Redesigning a minibinder against NsrR

The target is the HTH-type transcriptional repressor NsrR from Planctomycetota.

Target sequence: MLSQTVEYALRAVVYLAQHAPEPQKTSEIAAVTKVPPAYLSKVLQGLRTEDIVHLQRGVGGGVSLAKLPAELTILDVVNAVDPIQRITTCPLDLAAHGVRLCALHRRMDDAIKEMENAFRSTTLAELLQDPNPSVPLCGAED

Starting minibinder sequence: SYFESDDEVVEYLEAFAELKDGPDVDFVKDFFDLEDLERMYEVAKEHGMDELAELVKEAIEEKKKEQ

Modelled complex:
């Protein structure tokens, strides 16, 4: 269902949200989040294209969030790197079904819709304030 | 230098190849410095990654215009 790309993107964004607004070095992001450095570059491209992060060059530069953690949802991150695909027409293309989904594909799409709604309702700020005794990224404390 | 070895360069190029529309030239230009971009170009050529090599070459050219 959710790809490794989404997992890595969410790890990176949570780390950036914990340190917002300070730019973070990509090497530090990779080390703390345990995202392979090459994969992190792929993730950061998707996030930059959707204006979720800024890249800042030079001494003191790095990666920072371009949006406030309170305004950034899990769904925003997911759709930036591996957009959720909804089922809007019958994949079987049966003439009798026309523009309507059959019961099988309607139930599949309903499940996808529920996942979208869960991700849309959760902000990065909410994750950081979660009363769970574990922090979002285990072992990342300084 | 950003890269420890040519194998590491290949890892980055392979990660970019997984993007459905390829890497964004502006991103590649901004993420890597000129020395590392030139190394990426040579490694991509050596490994037969011709499309990626052309994208990296474009990033090099764009970065040189900014100087």
């Amino acid at each position: 269902m959710l790809s490794q790309t989404v997992e890595y993107a969410l790890r990176a964004v949570v780390y950036l949200a914990q340190h917002a607004p300070e730019p973070q070095k990509t090497s530090e992001i990779a080390a703390v989040t345990k995202v392979p450095p090459a994969y992190l570059s792929k993730v950061l491209q998707g996030l930059r294209t959707e204006d979720i992060v800024h890249l800042q060059r030079g001494v003191g530069g790095g990666v920072s969030l371009a949006k406030l953690p309170a305004e950034l949802t899990i769904l925003d991150v997911v759709n930036a790197v591996d957009p959720i695909q909804r089922i809007t027409t019958c994949p079987l293309d049966l003439a009798a079904h026309g523009v309507r989904l059959c019961a099988l594909h309607r139930r599949m799409d309903d499940a996808i819709k529920e996942m979208e709604n869960a991700f849309r309702s959760t902000t990065l700020a909410e994750l950081l304030q979660d009363p769970n005794p574990s922090v979002p990224l285990c072992g990342a404390e300084d | 230098s950003y890269f420890e070895s040519d194998d590491e360069v290949v890892e980055y190029l392979e990660a970019f190849a997984e993007l459905k529309d390829g890497p964004d030239v502006d991103f590649v230009k901004d993420f890597f410095d000129l020395e590392d971009l030139e190394r990426m170009y040579e490694v991509a050529k050596e490994h037969g990654m011709d499309e990626l090599a052309e994208l990296v070459k474009e990033a090099i050219e764009e970065k040189k215009k900014e100087q």

Every structure and every change in binding described here is a computed prediction, and none has been measured.

Does Tyr2Phe + Tyr12Phe + Leu19Ala + Phe31Met leave binding intact? No, it is predicted to impair binding relative to the template, meaning the best design so far, which for now is the starting binder. The replacements strip hydroxyls from the binder's opening loop and first helix, shorten a leucine in that helix, and remove a ring from the second helix. Neither design can be placed reliably on the target, so contacts cannot explain the decline.

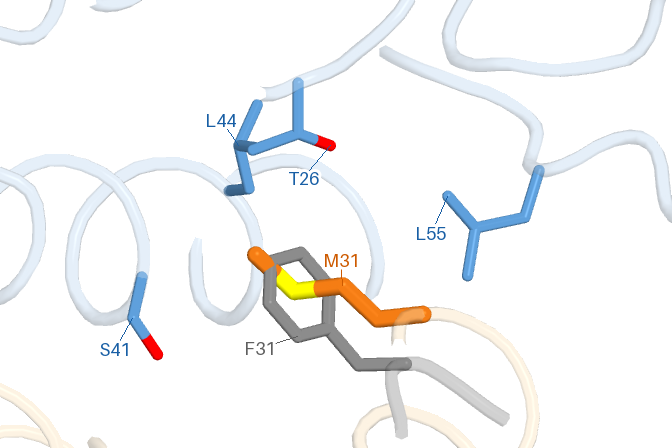
Phe31Met, with the old side chain in gray, the new one in orange, and target residues Thr26, Ser41, Leu44 and Leu55 in blue. Here and below, any dashes link polar atoms that lie close in one sampled model; the text counts only contacts that most of the models share.

Would dropping Ala15Gly mean missing a better binder? No, predicted binding declines. The binder's position on the target is uncertain before and after. Glycine generally favors a helix less than alanine does, so the first helix may be less stable in this mutant.

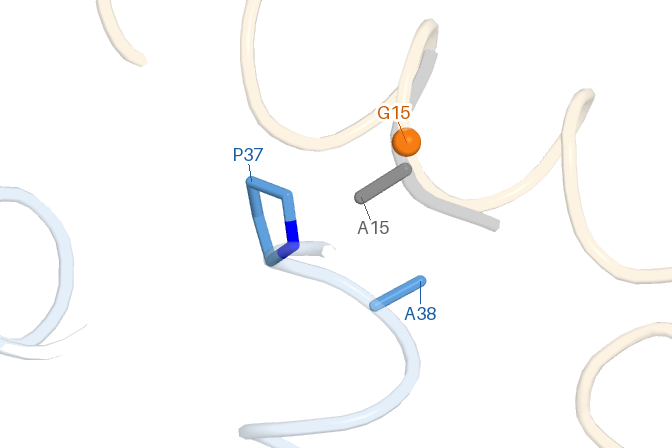
Ala15Gly near target Pro37 and Ala38, with the template overlaid on the mutant's pose.

Would the Ala15Pro + Asp30Tyr + Phe31Tyr + Glu66Gln mutant bind less well than the template? Yes, it is expected to. Proline can disrupt the first helix, and the binder also gives up negative charges in its second and fourth helices. Either could matter, but there is no dependable model of the complex to check against.

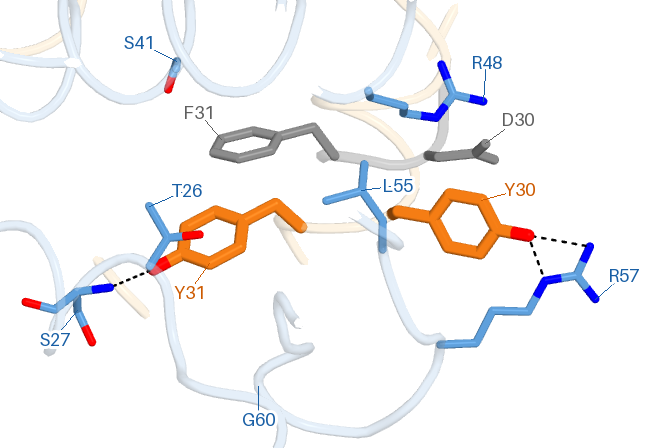
Asp30Tyr + Phe31Tyr, with target residues including Thr26, Arg48, Leu55 and Arg57.

How about Phe27Met: good idea or bad idea for binding? Bad idea, as computed binding drops. A flexible side chain takes the place of a flat, rigid ring in the binder's second helix. The result suggests that the ring is useful, although neither design docks clearly enough to show why.

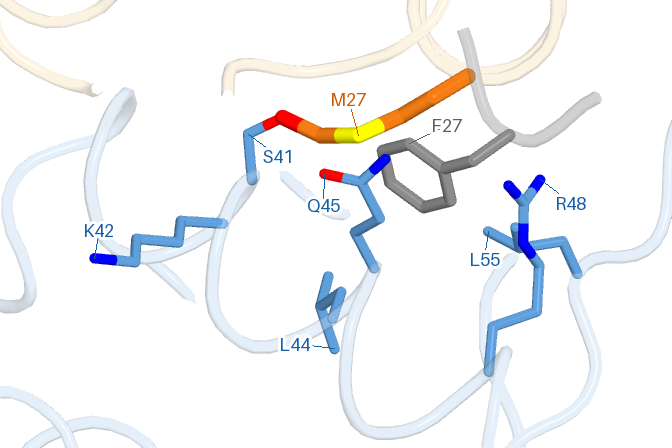
Phe27Met among target residues Ser41, Lys42, Leu44, Gln45, Arg48 and Leu55.

True or false: Tyr2Lys + Tyr12His + Pro23Lys + Asp30Asn makes a weaker binder. True, according to the prediction. Lysines enter the loops, the first helix gets a smaller, more polar ring, and the second loses an acid. The binder becomes less negative overall, but with its placement still unresolved, the cause of the loss stays open.

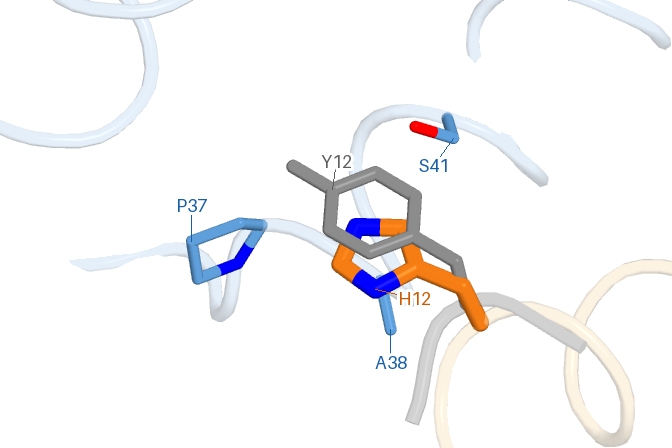
Tyr12His beside target Pro37, Ala38 and Ser41.

Does binding hold up under Tyr12Phe + Leu19Glu + Phe31Gln + Glu66Tyr? No, modelled binding is weaker. Hydrophobic side chains at binder positions 19 and 31 turn polar, which could cost packing within the binder or against the target. Again there is no trustworthy interface to inspect, and the starting design remains the template.

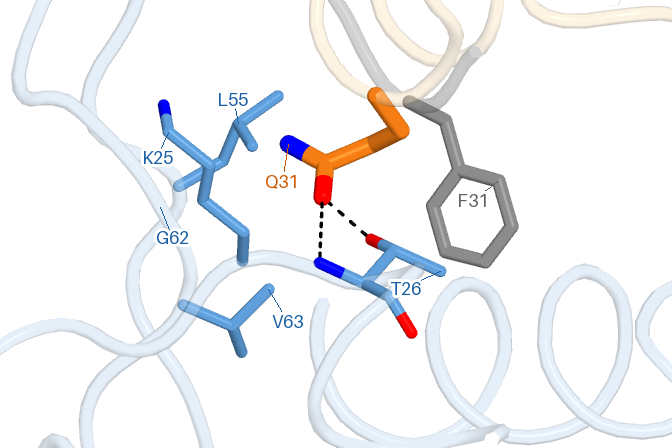
Phe31Gln with target Lys25, Thr26, Leu55, Gly62 and Val63, the template overlaid on the mutant's pose.

Would passing over Tyr12Phe + Phe16Arg + Gly22Glu + Asp24Gln mean missing a better binder? Yes, it is predicted to bind far better, and it becomes the template. Where the starting design has no well-defined placement, this mutant settles against a target helix. From the binder's first helix, Phe12 rests on target Pro37, Ala38 and Ser41, while Arg16 lies along target Ala38, Ser41 and Lys42 and hydrogen bonds to the serine. In the following binder loop, Glu22 and Gln24 make backbone hydrogen bonds with target Gln45, and Gln24 also leans against it.

A plain ring plausibly suits the nonpolar proline and alanine, while the target's glutamine offers the loop a polar partner. Still, no single replacement can take the credit. Tyr12Phe also appears in two of the weaker mutants, so it does not guarantee a gain.

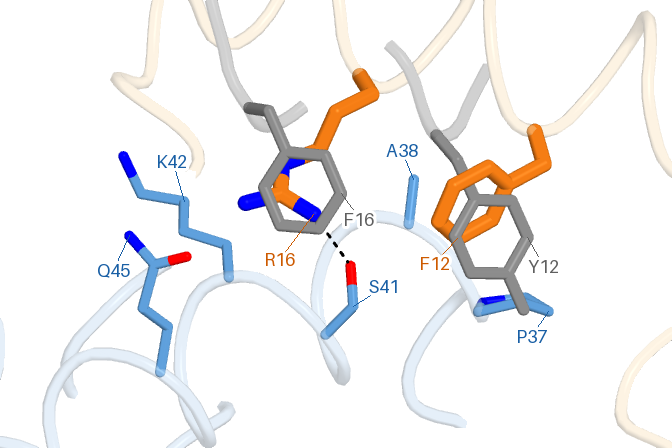
Tyr12Phe + Phe16Arg with target Pro37, Ala38, Ser41, Lys42 and Gln45.

Would the Tyr2Glu mutant bind less well than this new template? No, it is expected to bind better, and it is carried forward. In the binder's opening loop, Tyr2 sits against target Thr26 and Pro37 and hydrogen bonds to the proline's backbone. Glutamate trades all that for a hydrogen bond to Thr26. Elsewhere, binder Phe31 gains contact with target Leu44, while binder Leu19 loses target Ala38. The benefit may come from the new bond or from this shift in packing.

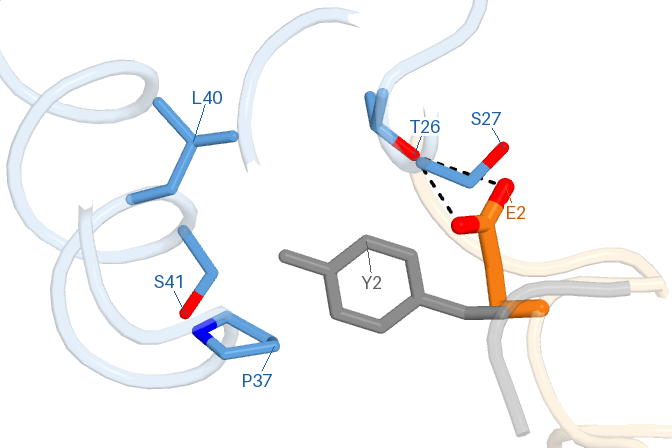
Tyr2Glu with target Thr26, Ser27, Pro37, Leu40 and Ser41.

Is Arg16Leu + Glu22Leu + Phe27Leu + Asp30Gln a good idea or a bad one? A bad one: predicted binding drops sharply, and the mutant no longer docks convincingly. In the template, Arg16 hydrogen bonds to target Ser41, and Glu22 has a backbone hydrogen bond with target Gln45. On the binder's second helix, Phe27 nestles against target Ser41, Leu44, Gln45 and Leu55, and Asp30 forms salt bridges with target Arg48 and Arg57. Losing both the ring and the charge pairing is a likely cause, though the effects cannot be separated here.

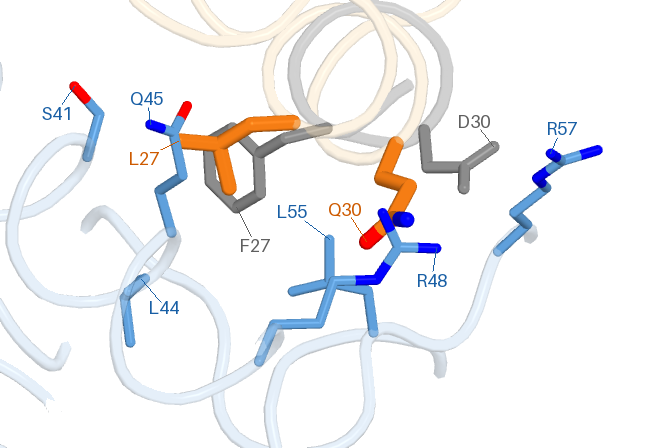
Phe27Leu + Asp30Gln overlaid on the template's pose, with target Ser41, Leu44, Gln45, Arg48, Leu55 and Arg57.

True or false: Phe27His weakens the binder. True, it is computed to be far weaker, with no reliable placement on the target. This mutant isolates binder position 27. Histidine keeps a flat ring, but a smaller and more polar one, which is probably a poor partner for target Leu44 and Leu55. Being aromatic is apparently not enough at this spot.

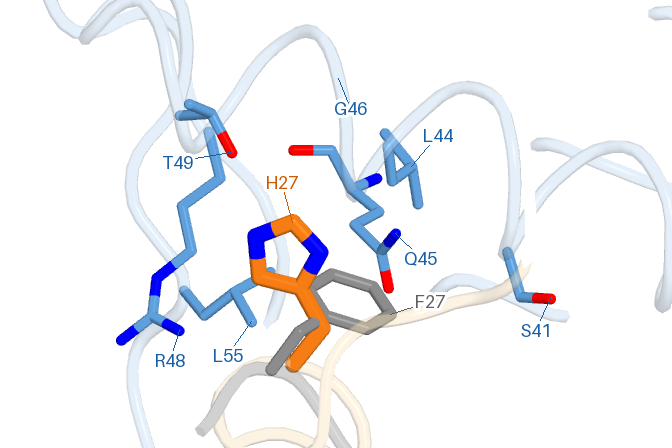
Phe27His overlaid on the template's pose, with target residues including Ser41, Leu44, Gln45, Arg48 and Leu55.

Does Pro23Leu leave binding intact? Yes, and it is predicted to improve it, so this mutant becomes the template. The residue lies in the loop between the binder's first two helices, where proline and leucine alike only graze target Gln45. The contacts do not explain the gain. One possibility is that removing proline's backbone constraint lets the loop settle more comfortably.

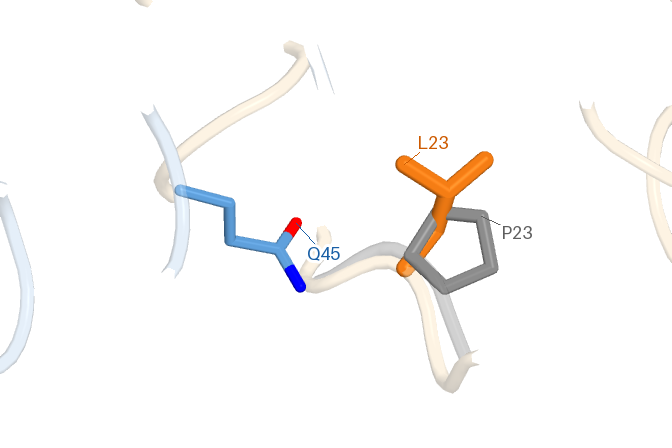
Pro23Leu next to target Gln45.

Suppose Glu2Met is left off the panel. Is a better binder missed? Yes, modelled binding improves, and the replacement is kept. The binder's opening loop gives up its hydrogen bond to target Thr26, and methionine instead stretches across target Thr26, Ser27, Ala30 and Pro37. A flexible, nonpolar chain may follow this surface better than either a charged glutamate or a rigid tyrosine.

The rest of the interface adjusts too. Binder Leu19 regains target Ala38, binder Asp30 meets target Leu55, and binder Phe31 adds a backbone hydrogen bond with target Thr26. Meanwhile binder Arg16 loses its contacts with target Ala38, Ser41 and Lys42, which suggests that they are dispensable in this arrangement.

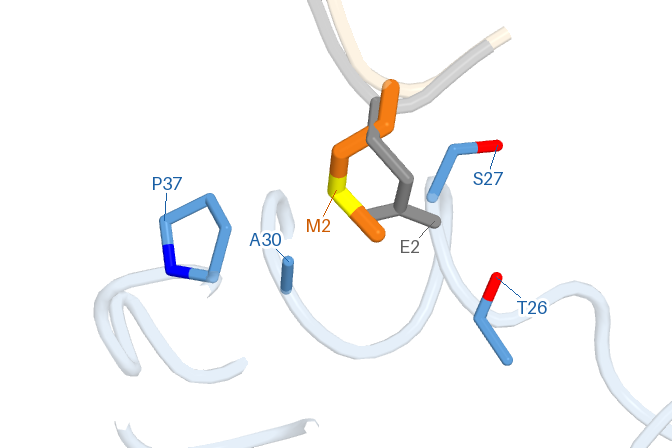
Glu2Met with target Thr26, Ser27, Ala30 and Pro37, the template overlaid on the mutant's pose.

Would Asp26Tyr bind the target less well than the template? Yes, far less well in the prediction. Asp26, in the binder's second helix, forms a salt bridge with target Arg48. Tyrosine removes the charge and adds a bulky ring, and the binder's placement becomes uncertain. Either the lost attraction or the extra bulk could be responsible.

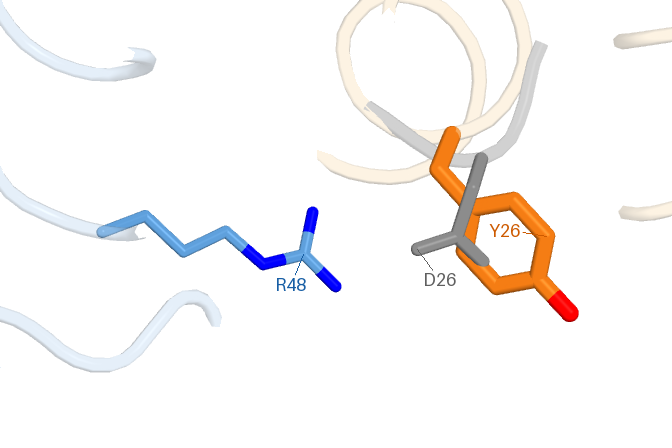
Asp26Tyr overlaid on the template's pose, beside target Arg48.

And Phe27Glu, good idea or bad? Bad, with a large fall in computed binding. The template's ring touches target Ser41, Leu44, Gln45, Arg48 and Leu55. Glutamate keeps only Ser41 and Gln45, adding a hydrogen bond to the serine. Binder Met2 also loses target Ala30, and binder Leu19 loses target Ala38 and Lys42. New contacts, including a salt bridge from binder Asp21 to target Lys42, do not make up the difference. As with histidine, the likely lesson is that this patch needs hydrophobic cover.

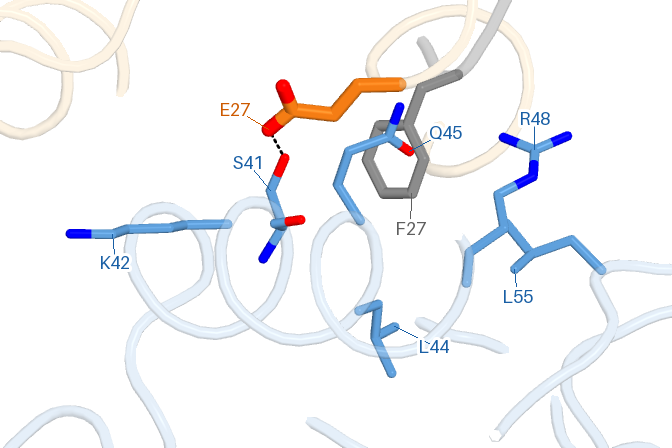
Phe27Glu among target Ser41, Lys42, Leu44, Gln45, Arg48 and Leu55.

True or false: Asp26Glu makes a weaker binder. False; its predicted binding barely shifts, and the template stays. With the longer acid, the salt bridge to target Arg48 gives way to a backbone hydrogen bond with the same residue. That bridge therefore seems replaceable. Set beside the tyrosine result, this suggests that what counts is negative charge near the arginine, the absence of a bulky ring, or both.

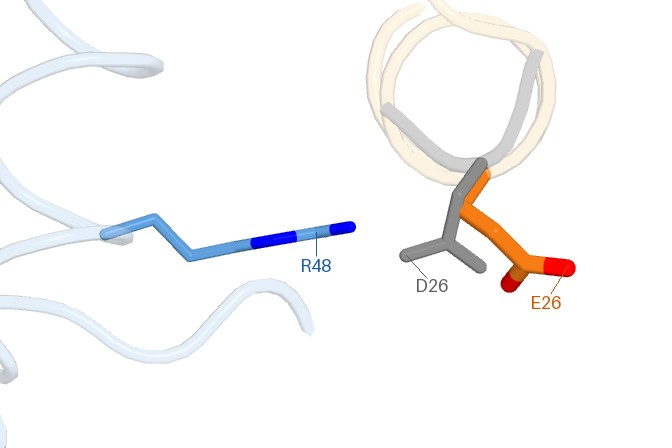
Asp26Glu beside target Arg48.

Does Asp21Leu leave binding intact? Yes, modelled binding is essentially untouched, and the template keeps its aspartate. In the loop after the binder's first helix, Asp21 rests against target Lys42 and hydrogen bonds to target Gln45. Leucine lies against target Ser41 and Lys42 instead. Binder Glu22 picks up a backbone hydrogen bond with Gln45, while binder Phe12 loses touch with Ser41, so the gains and losses may simply cancel.

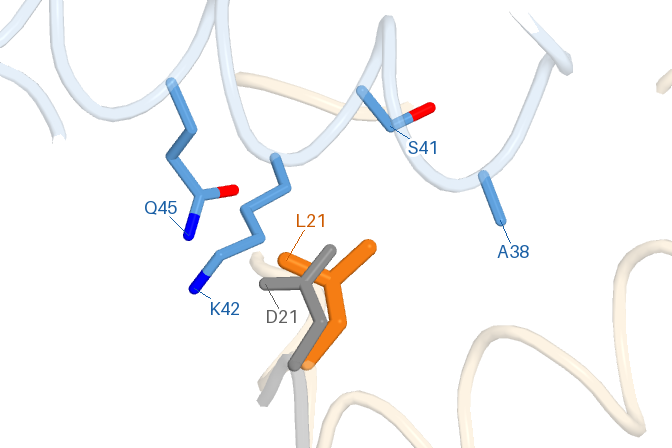
Asp21Leu with target Ala38, Ser41, Lys42 and Gln45.

The best design overall is the starting binder with Tyr2Met + Tyr12Phe + Phe16Arg + Gly22Glu + Pro23Leu + Asp24Gln. It is predicted to bind far better than the start, through a confidently modelled interface.

Final sequence: SMFESDDEVVEFLEARAELKDELQVDFVKDFFDLEDLERMYEVAKEHGMDELAELVKEAIEEKKKEQ

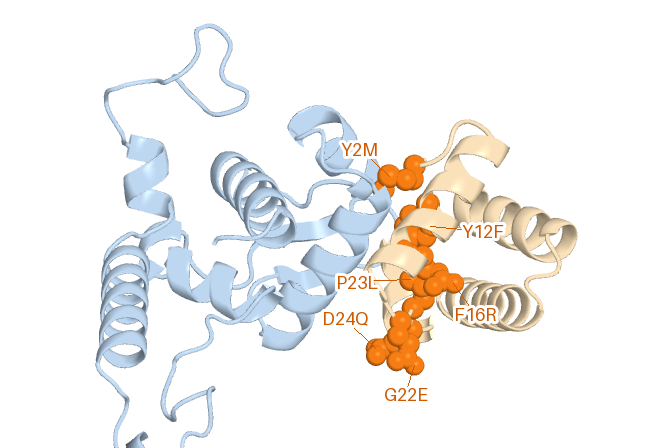
The whole final complex, with the target in pale blue, the binder in pale orange, and side chains that differ from the start as orange spheres.

Against NsrR, the predictions favor hydrophobic side chains along the target helix that runs from Pro37 to Arg48 and on the surface beside it. The clearest case is binder Phe27, which covers target Leu44 and Leu55 and outperforms methionine, histidine and glutamate. Methionine is the best residue tried at binder position 2, where it reaches target Thr26, Ser27, Ala30 and Pro37. Binder Phe12 on target Pro37 and Ala38, binder Leu19 on target Ala38, Tyr39 and Lys42, and binder Phe31 on target Thr26, Leu40 and Leu44 extend the packing, although none of these is tested alone.

The models also favor acids facing the target's arginines, with binder Asp26 and Asp30 at Arg48 and binder Glu66 at Arg57. Binder position 26 accepts either acid, position 21 accepts aspartate or leucine, and position 23 does better with leucine than with proline. The predictions argue most strongly against a polar or charged side chain at binder position 27 and against tyrosine at 26, and they also discourage glycine at 15 in the first helix.